Tuning a minibinder against a MarR family regulator

The target is a MarR family winged helix-turn-helix transcriptional regulator from Methanobacteriaceae: MLHKNNRKYLNDSLNKYDLNLIQLMCLLTIHNKENITQQDLTDHLFLTKSGITHAIRNLEQNNYLKRTQSKKDGRQYTLSLTPKGEKIIPKLIEINQKWENTMEINKLDERFIEELKDLADKSINLNL

The starting binder has 83 residues: SVKDLFDMLTPIFMYILKVFKEKGLKISPSDLEEFRKLFQRLQSLVEADEATDDEDEKEELEKEAGKVARKIINLMISVIENN

Structure prediction before any mutation:
């Protein structure tokens, strides 16, 4: 099922590392993109500025990432991973890949669409 | 909870984006902007829900989050069916 089993897997896997979903997405995005700014991260992840700011501060405080003043624009900072951040990346990739493998049987087919329609009906009552 | 909706829909959306890229399919800029507005609204509702202990306010936030989630899901269906 799209909603319960998939969400539980991500939360359980990430709790082992004291990370949440937003933090996972931030770390993987920073890993994959050179010279990404906090604004670029906000735009890429479709999240609020406050949500990204909170996640970045937490990750920086826990030494997963660092901010460096942008060479092109001294008023902006780019984000990069620390050695601690780089060390955890392979496991985060594995977690994300396993989650995607649970989705493989649908591949956006008619069964996937029916699951989405069912989810839309249930979201009115939060019966997930 | 409102967070449960956000945690469930966000990975599904990222998966849809990945499959579209793999198949060479594109989501229109206007649909992408609508997704952005809806997900940012949902995240704001998560933040508001986590910031309050008022059960009546939480109930209203959950109702609004359900409406936003339904719009997200319907947009997902529309984008998939149009390709």
């Amino acid at each position: 099922m799209l909603h319960k089993n998939n969400r539980k897997y991500l939360n359980d896997s990430l709790n082992k590392y004291d990370l949440n979903l937003i933090q996972l997405m931030c770390l993987l995005t920073i890993h994959n993109k050179e010279n990404i700014t906090q604004q670029d991260l906000t735009d890429h992840l479709f999240l609020t500025k406050s949500g990204i700011t909170h996640a970045i501060r937490n990750l920086e405080q826990n030494n997963y990432l660092k901010r460096t003043q942008s060479k092109k624009d001294g008023r902006q900072y780019t984000l990069s991973l620390t050695p601690k951040g780089e060390k955890i990346i392979p496991k985060l990739i594995e977690i994300n890949q396993k989650w995607e493998n649970t989705m493989e049987i649908n591949k956006l087919d008619e069964r996937f669409i029916e699951e989405l329609k069912d989810l839309a009906d249930k979201s009115i009552n939060l019966n997930l | 909870s409102v967070k449960d909706l956000f945690d469930m829909l966000t990975p599904i959306f990222m998966y849809i984006l990945k499959v579209f890229k793999e198949k060479g399919l594109k989501i229109s800029p206007s649909d992408l902007e609508e997704f952005r507005k809806l997900f940012q609204r949902l995240q704001s509702l998560v933040e508001a829900d986590e910031a309050t202990d008022d059960e009546d306010e939480k109930e209203e936030l959950e109702k609004e989050a359900g409406k936003v989630a339904r719009k997200i899901i319907n947009l997902m269906i529309s984008v998939i069916e149009n390709n």

The site is mostly helical and hydrophobic. Binder helix 1 lies against target Leu21, Trp99 and Leu108, helix 2 meets the target's Phe46–Thr48 loop, and helix 3 follows target Phe112–Ile124. Every structure and binding outcome here comes from computation, not measurement. Mutations are made on the best design so far, and residues not marked as the target's are the binder's.

1. Problem: Thr10 in helix 1 rests on target Met25. What does p.Thr10Asp do? Solution: It is expected to reduce affinity greatly. No reliable binding arrangement emerges, probably because burying a charge beside methionine is costly.

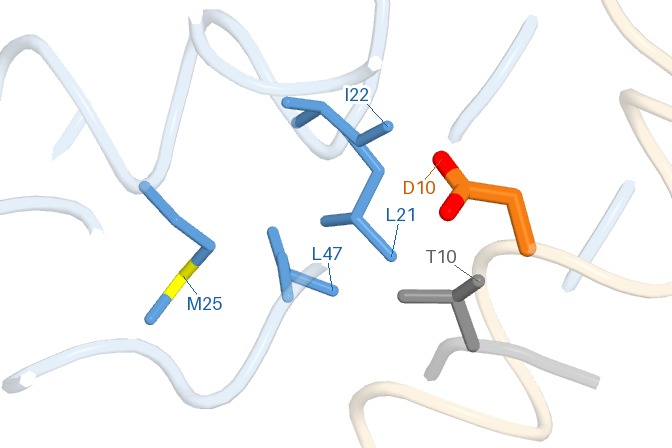
p.Thr10Asp (old side chain gray, new orange) with target Leu21, Ile22, Met25 and Leu47 (blue). In every panel, a dashed line is a polar contact in that particular model; some don't hold up in repeat predictions, and the text doesn't count them.

2. Problem: Leu5 touches target Leu126 and Leu128, Ile16 touches target Leu108 and Phe112, and Glu47 hydrogen-bonds to target Thr48, Ser50 and Gly51. How does p.Leu5Met/p.Ile16Leu/p.Glu47Asp fare? Solution: Sharply reduced affinity is expected, and the binder cannot be placed confidently. Aspartate may be too short for those hydrogen bonds, though no mutation is isolated.

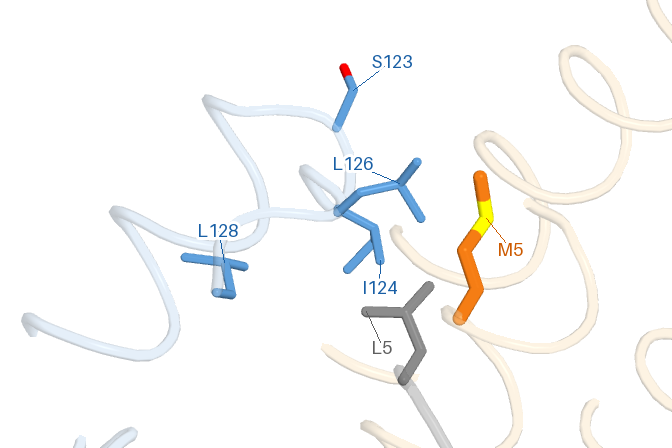
p.Leu5Met with target Leu126 and Leu128.

3. Problem: Lys18 forms a salt bridge with target Glu100, Gln40 hydrogen-bonds to the target's Leu47 backbone, and Glu62 touches target Leu126. What follows from p.Lys18Leu/p.Gln40Trp/p.Glu62Phe? Solution: The variant is expected to reduce affinity greatly and yields no dependable complex. Trading polar links for hydrophobic bulk is a plausible cause.

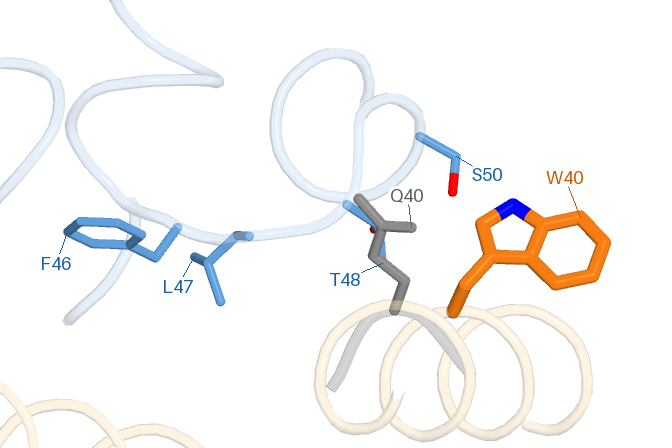
p.Gln40Trp with target Phe46, Leu47 and Thr48.

4. Problem: Phe35 and Arg36 contact target Phe46, Arg36 also bonds to the target's Asp43 backbone, and Ile73 in helix 3 meets target Leu116, Leu119 and Ala120. What about p.Phe35Leu/p.Arg36Lys/p.Ile73Thr? Solution: It is expected to reduce affinity. Leu35 disengages, Lys36 keeps only target Phe46, and Thr73 loses target Leu119, suggesting poorer hydrophobic coverage.

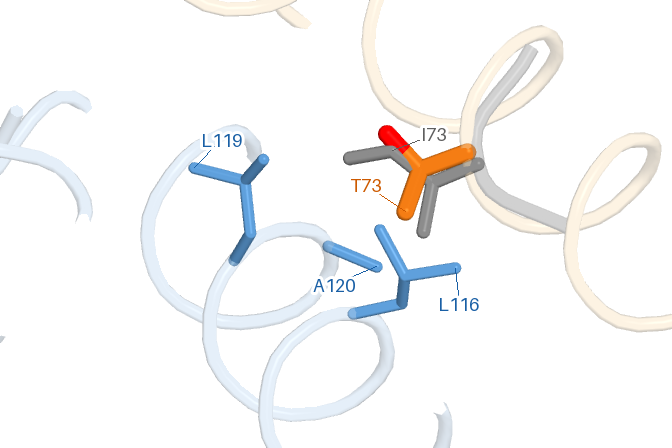
p.Ile73Thr with target Leu116, Leu119 and Ala120.

5. Problem: Pro11 faces target Leu10, Leu21 and Trp99, Gln43 hydrogen-bonds to target Thr48, and Arg70 touches target Ile124. What does p.Pro11Tyr/p.Gln43His/p.Arg70Ala do? Solution: It is expected to enhance affinity, and all three mutations are kept. Tyr11 adds target Met25 and a hydrogen bond to target Asn96. His43 holds the target's Thr48 backbone and reaches target Gly51, while Ala70 retains target Ile124. Tyrosine may fill the pocket and suit a helix better than proline, but its share is not isolated.

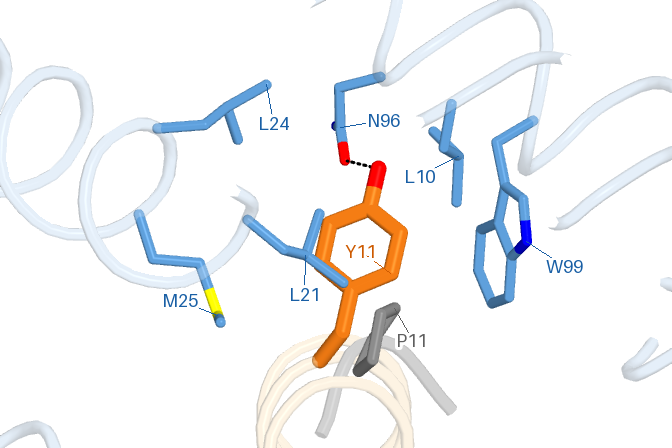
p.Pro11Tyr with target Leu21, Met25, Asn96 and Trp99.

6. Problem: Phe6 covers target Ile22 and Leu47, while Phe39 rests on target Phe46, which Leu32 grazes. How does p.Phe6Glu/p.Leu32Met/p.Phe39His fare? Solution: Greatly reduced affinity is expected. Met32 meets target Phe46 and His39 shifts to target Leu47, but Glu6 finds no lasting partner. A carboxylate probably suits this nonpolar patch poorly.

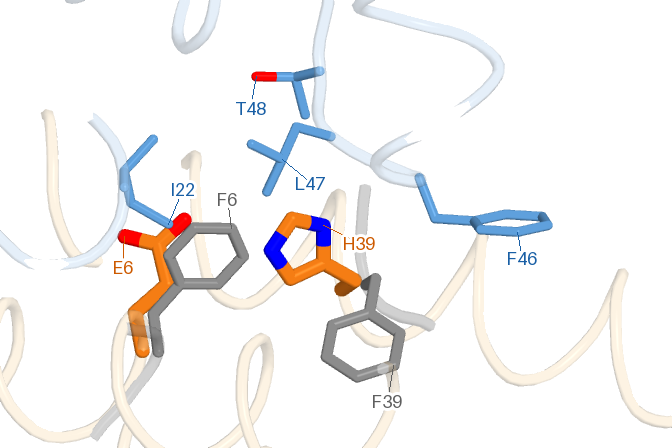
p.Phe6Glu/p.Phe39His with target Ile22, Phe46 and Leu47.

7. Problem: Asp7 in helix 1 touches target Leu21 and Ile22. What comes of p.Asp7Glu? Solution: This mutation is expected to enhance affinity and is carried forward. Glu7 also reaches target Asn20, and Met8 gains target Leu10 and Trp99. The extra methylene likely improves packing without altering charge.

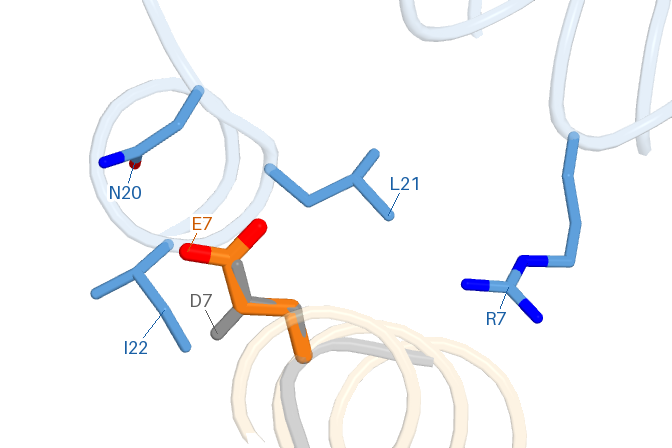
p.Asp7Glu with target Asn20, Leu21 and Ile22.

8. Problem: Phe39 in helix 2 leans on target Phe46. What does p.Phe39Asn do? Solution: Predicted affinity is about unchanged, so it is not adopted. Asn39 hydrogen-bonds to the backbone of target Phe46, and Met14 and Leu17 close onto that residue, perhaps compensating for the lost ring.

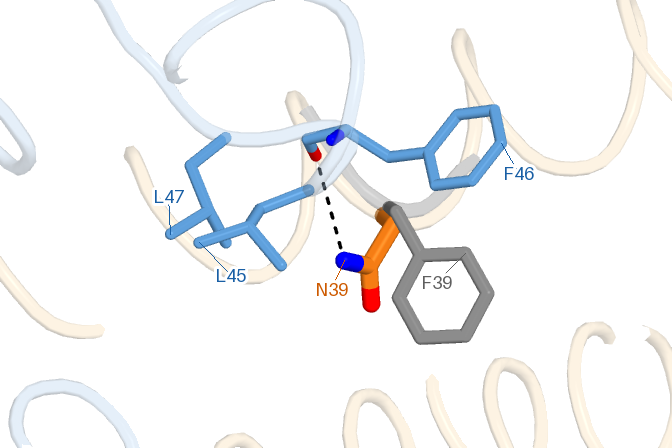
p.Phe39Asn with target Leu45, Phe46 and Leu47.

9. Problem: Met8 touches target Arg7, Leu10 and Trp99, Tyr11 bonds to target Asn96 within its pocket, and Phe39 meets target Phe46. What about p.Met8Ile/p.Tyr11Met/p.Phe39Val? Solution: Together they are expected to reduce affinity sharply. Val39 keeps its partner, but Ile8 retains only target Arg7, and Met11 loses target Leu10, Leu24 and Asn96. The pocket is probably underfilled.

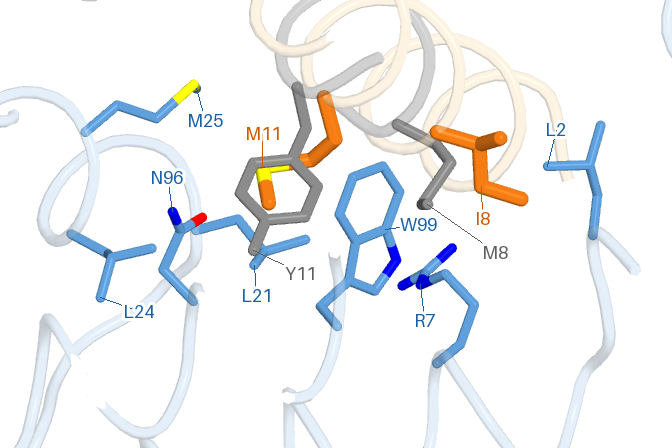
p.Met8Ile/p.Tyr11Met with target Arg7, Leu21, Asn96 and Trp99.

10. Problem: Lys18 pairs with target Glu100, Ile80 contacts target Leu108, Phe112 and Ile113, and Glu81 brushes target Ile113. What follows from p.Lys18Leu/p.Ile80Val/p.Glu81Lys? Solution: A large reduction in affinity is expected. Leu18 touches target Glu100 and Ile105 without a salt bridge, Val80 loses target Phe112, and Lys81 sits near the similarly positive target Lys117. Any of these could contribute.

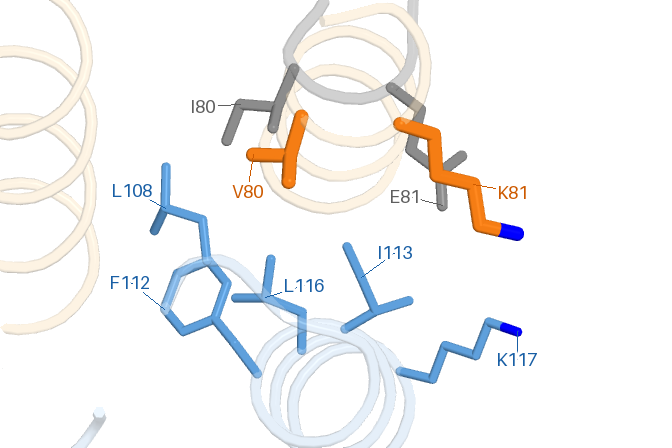
p.Ile80Val/p.Glu81Lys with target Phe112, Ile113 and Lys117.

11. Problem: Phe13, Arg36 and Phe39 all contact target Phe46. How does p.Phe13Leu/p.Arg36Lys/p.Phe39Asn fare? Solution: The variant is expected to enhance affinity and becomes the best design so far. Leu13 and Lys36 still touch target Phe46, Asn39 bonds to its backbone, and Lys36 forms a salt bridge with target Asp43. Asn39 alone was neutral, so the bridge may matter. It seems to depend on context, since Lys36 did not form it in variant 4.

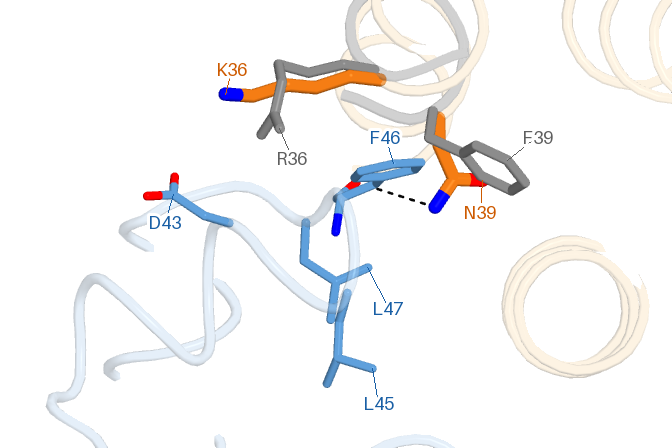
p.Arg36Lys/p.Phe39Asn with target Asp43 and Phe46.

12. Problem: Tyr11 bonds to target Asn96, Lys36 pairs with target Asp43, and Lys67 skims target Ile124. What does p.Tyr11Phe/p.Lys36His/p.Lys67Ile do? Solution: It is expected to reduce affinity greatly. Phe11, lacking the hydroxyl, loses target Asn96 and Leu10, His36 moves to target Thr48, and Ile67 makes no stable contact. Removing two polar anchors is the likely cost.

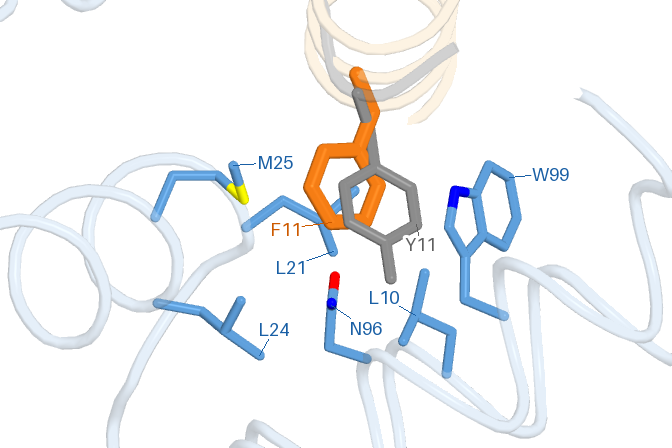
p.Tyr11Phe with target Leu10, Asn96 and Trp99.

13. Problem: Met8 touches target Arg7, Leu10 and Trp99, Gly66 grazes target Ser123 and Ile124, and Ile77 meets target Ile113, Leu116 and Lys117. What comes of p.Met8Phe/p.Gly66Lys/p.Ile77Trp? Solution: Expected affinity falls steeply. Phe8 switches to target Leu2 and Leu119, Lys66 has no steady partner, and Trp77 loses target Leu116. The larger side chains may push the binder out of position.

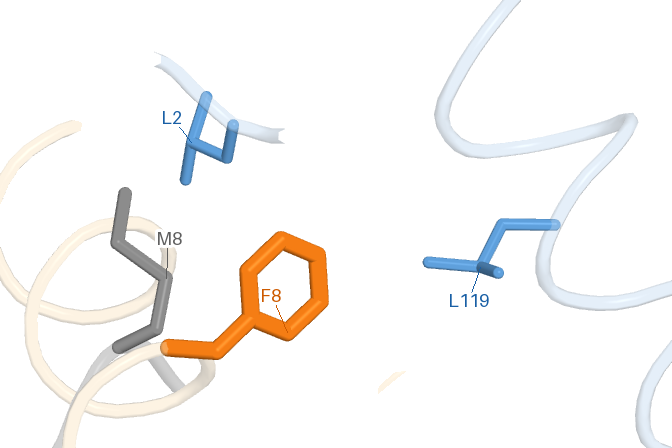
p.Met8Phe with target Leu2 and Leu119, the old binder overlaid on the new pose.

14. Problem: Lys23 brushes target Lys107, while Phe35 rests on target Phe46, which Leu32 scarcely reaches. What about p.Lys23Arg/p.Leu32Gly/p.Phe35Ala? Solution: This is expected to reduce affinity. Arg23 bonds to the target's Lys107 backbone and Ala35 still touches target Phe46, but Leu13 leaves it. Smaller side chains probably cover that ring less well, and glycine may loosen helix 2.

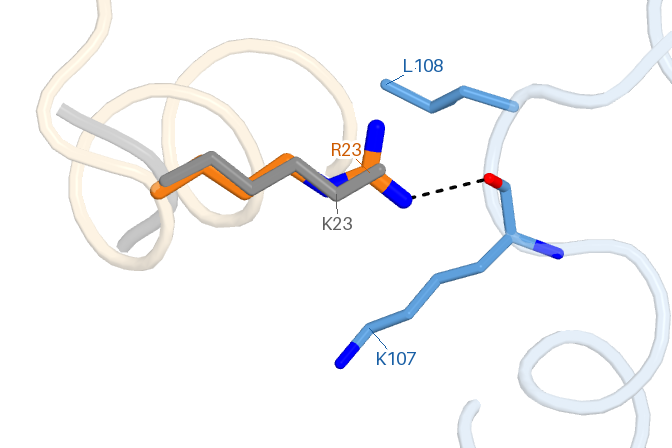
p.Lys23Arg with target Lys107 and Leu108.

15. Problem: Glu7 now pairs with target Arg7, Met8 contacts target Arg7, Leu10 and Trp99, and Phe20 covers target Leu108. What follows from p.Glu7Asn/p.Met8Val/p.Phe20Glu? Solution: Reduced affinity is expected. Asn7 keeps only target Leu21, Val8 keeps only target Arg7, and Glu20 disengages. Lost charge pairing and hydrophobic reach may both count.

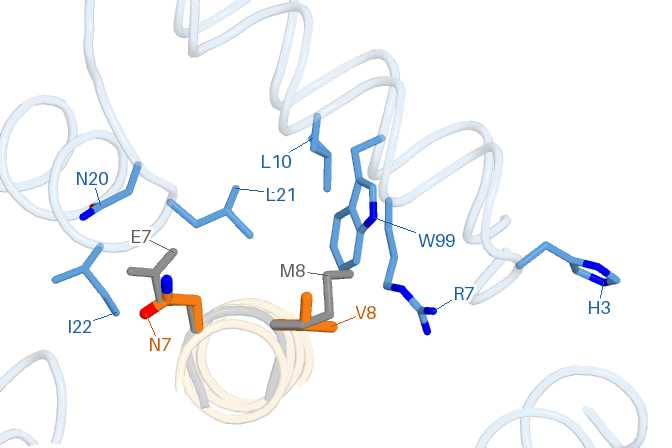
p.Glu7Asn/p.Met8Val with target Arg7, Leu10, Leu21 and Trp99.

16. Problem: Lys36 pairs with target Asp43 and lies against target Phe46. What does p.Lys36Val do? Solution: Alone, it is expected to reduce affinity greatly. Val36 merely grazes target Thr48, and Phe6 and Glu7 also shed contacts. Lysine's length and charge apparently help seat the binder.

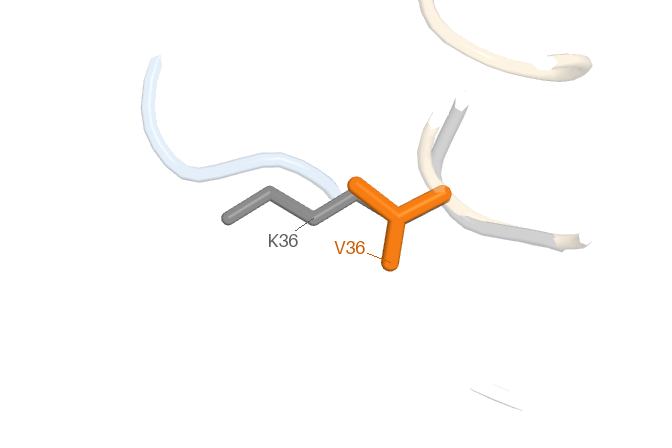
p.Lys36Val, the old binder overlaid on the new pose, with no target residue near enough to draw.

17. Problem: Asp4 pairs with target Arg7, Leu5 touches target Leu119 and Leu128, and Tyr11 fills its pocket beside target Met25 and Asn96. How does p.Asp4Glu/p.Leu5Ile/p.Tyr11Gln fare? Solution: The combination is expected to reduce affinity sharply. Glu4 loses the salt bridge and Ile5 keeps only target Leu128. Gln11 leaves target Met25 and Asn96, bonding instead to the target's Asn11 and Arg7 backbone. These bonds seemingly cannot offset the losses.

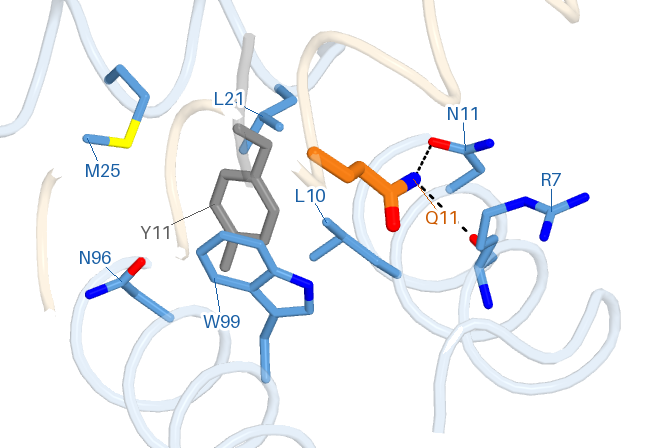
p.Tyr11Gln with target Arg7, Asn11, Asn96 and Trp99.

Variant 11 is the overall best and is expected to enhance affinity greatly over the start. It carries p.Asp7Glu/p.Pro11Tyr/p.Phe13Leu/p.Arg36Lys/p.Phe39Asn/p.Gln43His/p.Arg70Ala, and its modelled interface is confident: SVKDLFEMLTYILMYILKVFKEKGLKISPSDLEEFKKLNQRLHSLVEADEATDDEDEKEELEKEAGKVAAKIINLMISVIENN

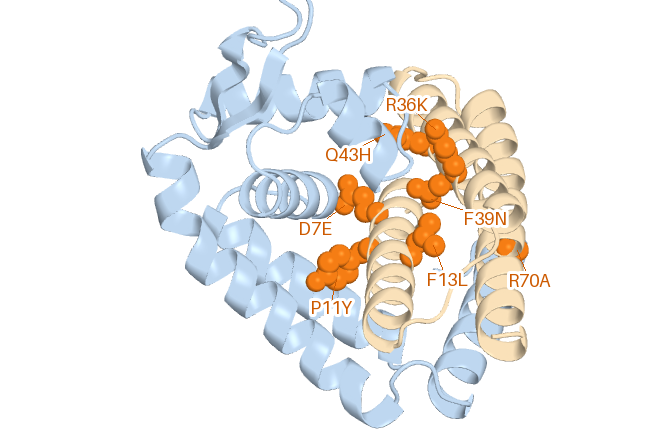
The final complex, target pale blue and binder pale orange, with side chains changed from the start as orange spheres.

On helix 1, the predictions favor tyrosine at 11, combining a ring against target Leu21, Met25 and Trp99 with a hydroxyl for target Asn96. Around it they favor glutamate at 7, flexible methionine at 8, hydrophobic residues at 6 and 20, and Asp4 and Lys18 opposite target Arg7 and Glu100.

On helix 2, they favor Lys36 for target Asp43, Phe35 against target Phe46, and hydrogen-bonding side chains at 40, 43 and 47, while position 39 accepts phenylalanine or asparagine. On helix 3, they favor isoleucines at 73, 77 and 80 along the target's hydrophobic stripe.

They disfavor aspartate at 10 and valine at 36, each tested alone. Less certainly, because those mutations came in groups, they also disfavor acids on nonpolar patches, bulky rings at 8 or 77, and positive charge beside target Lys117.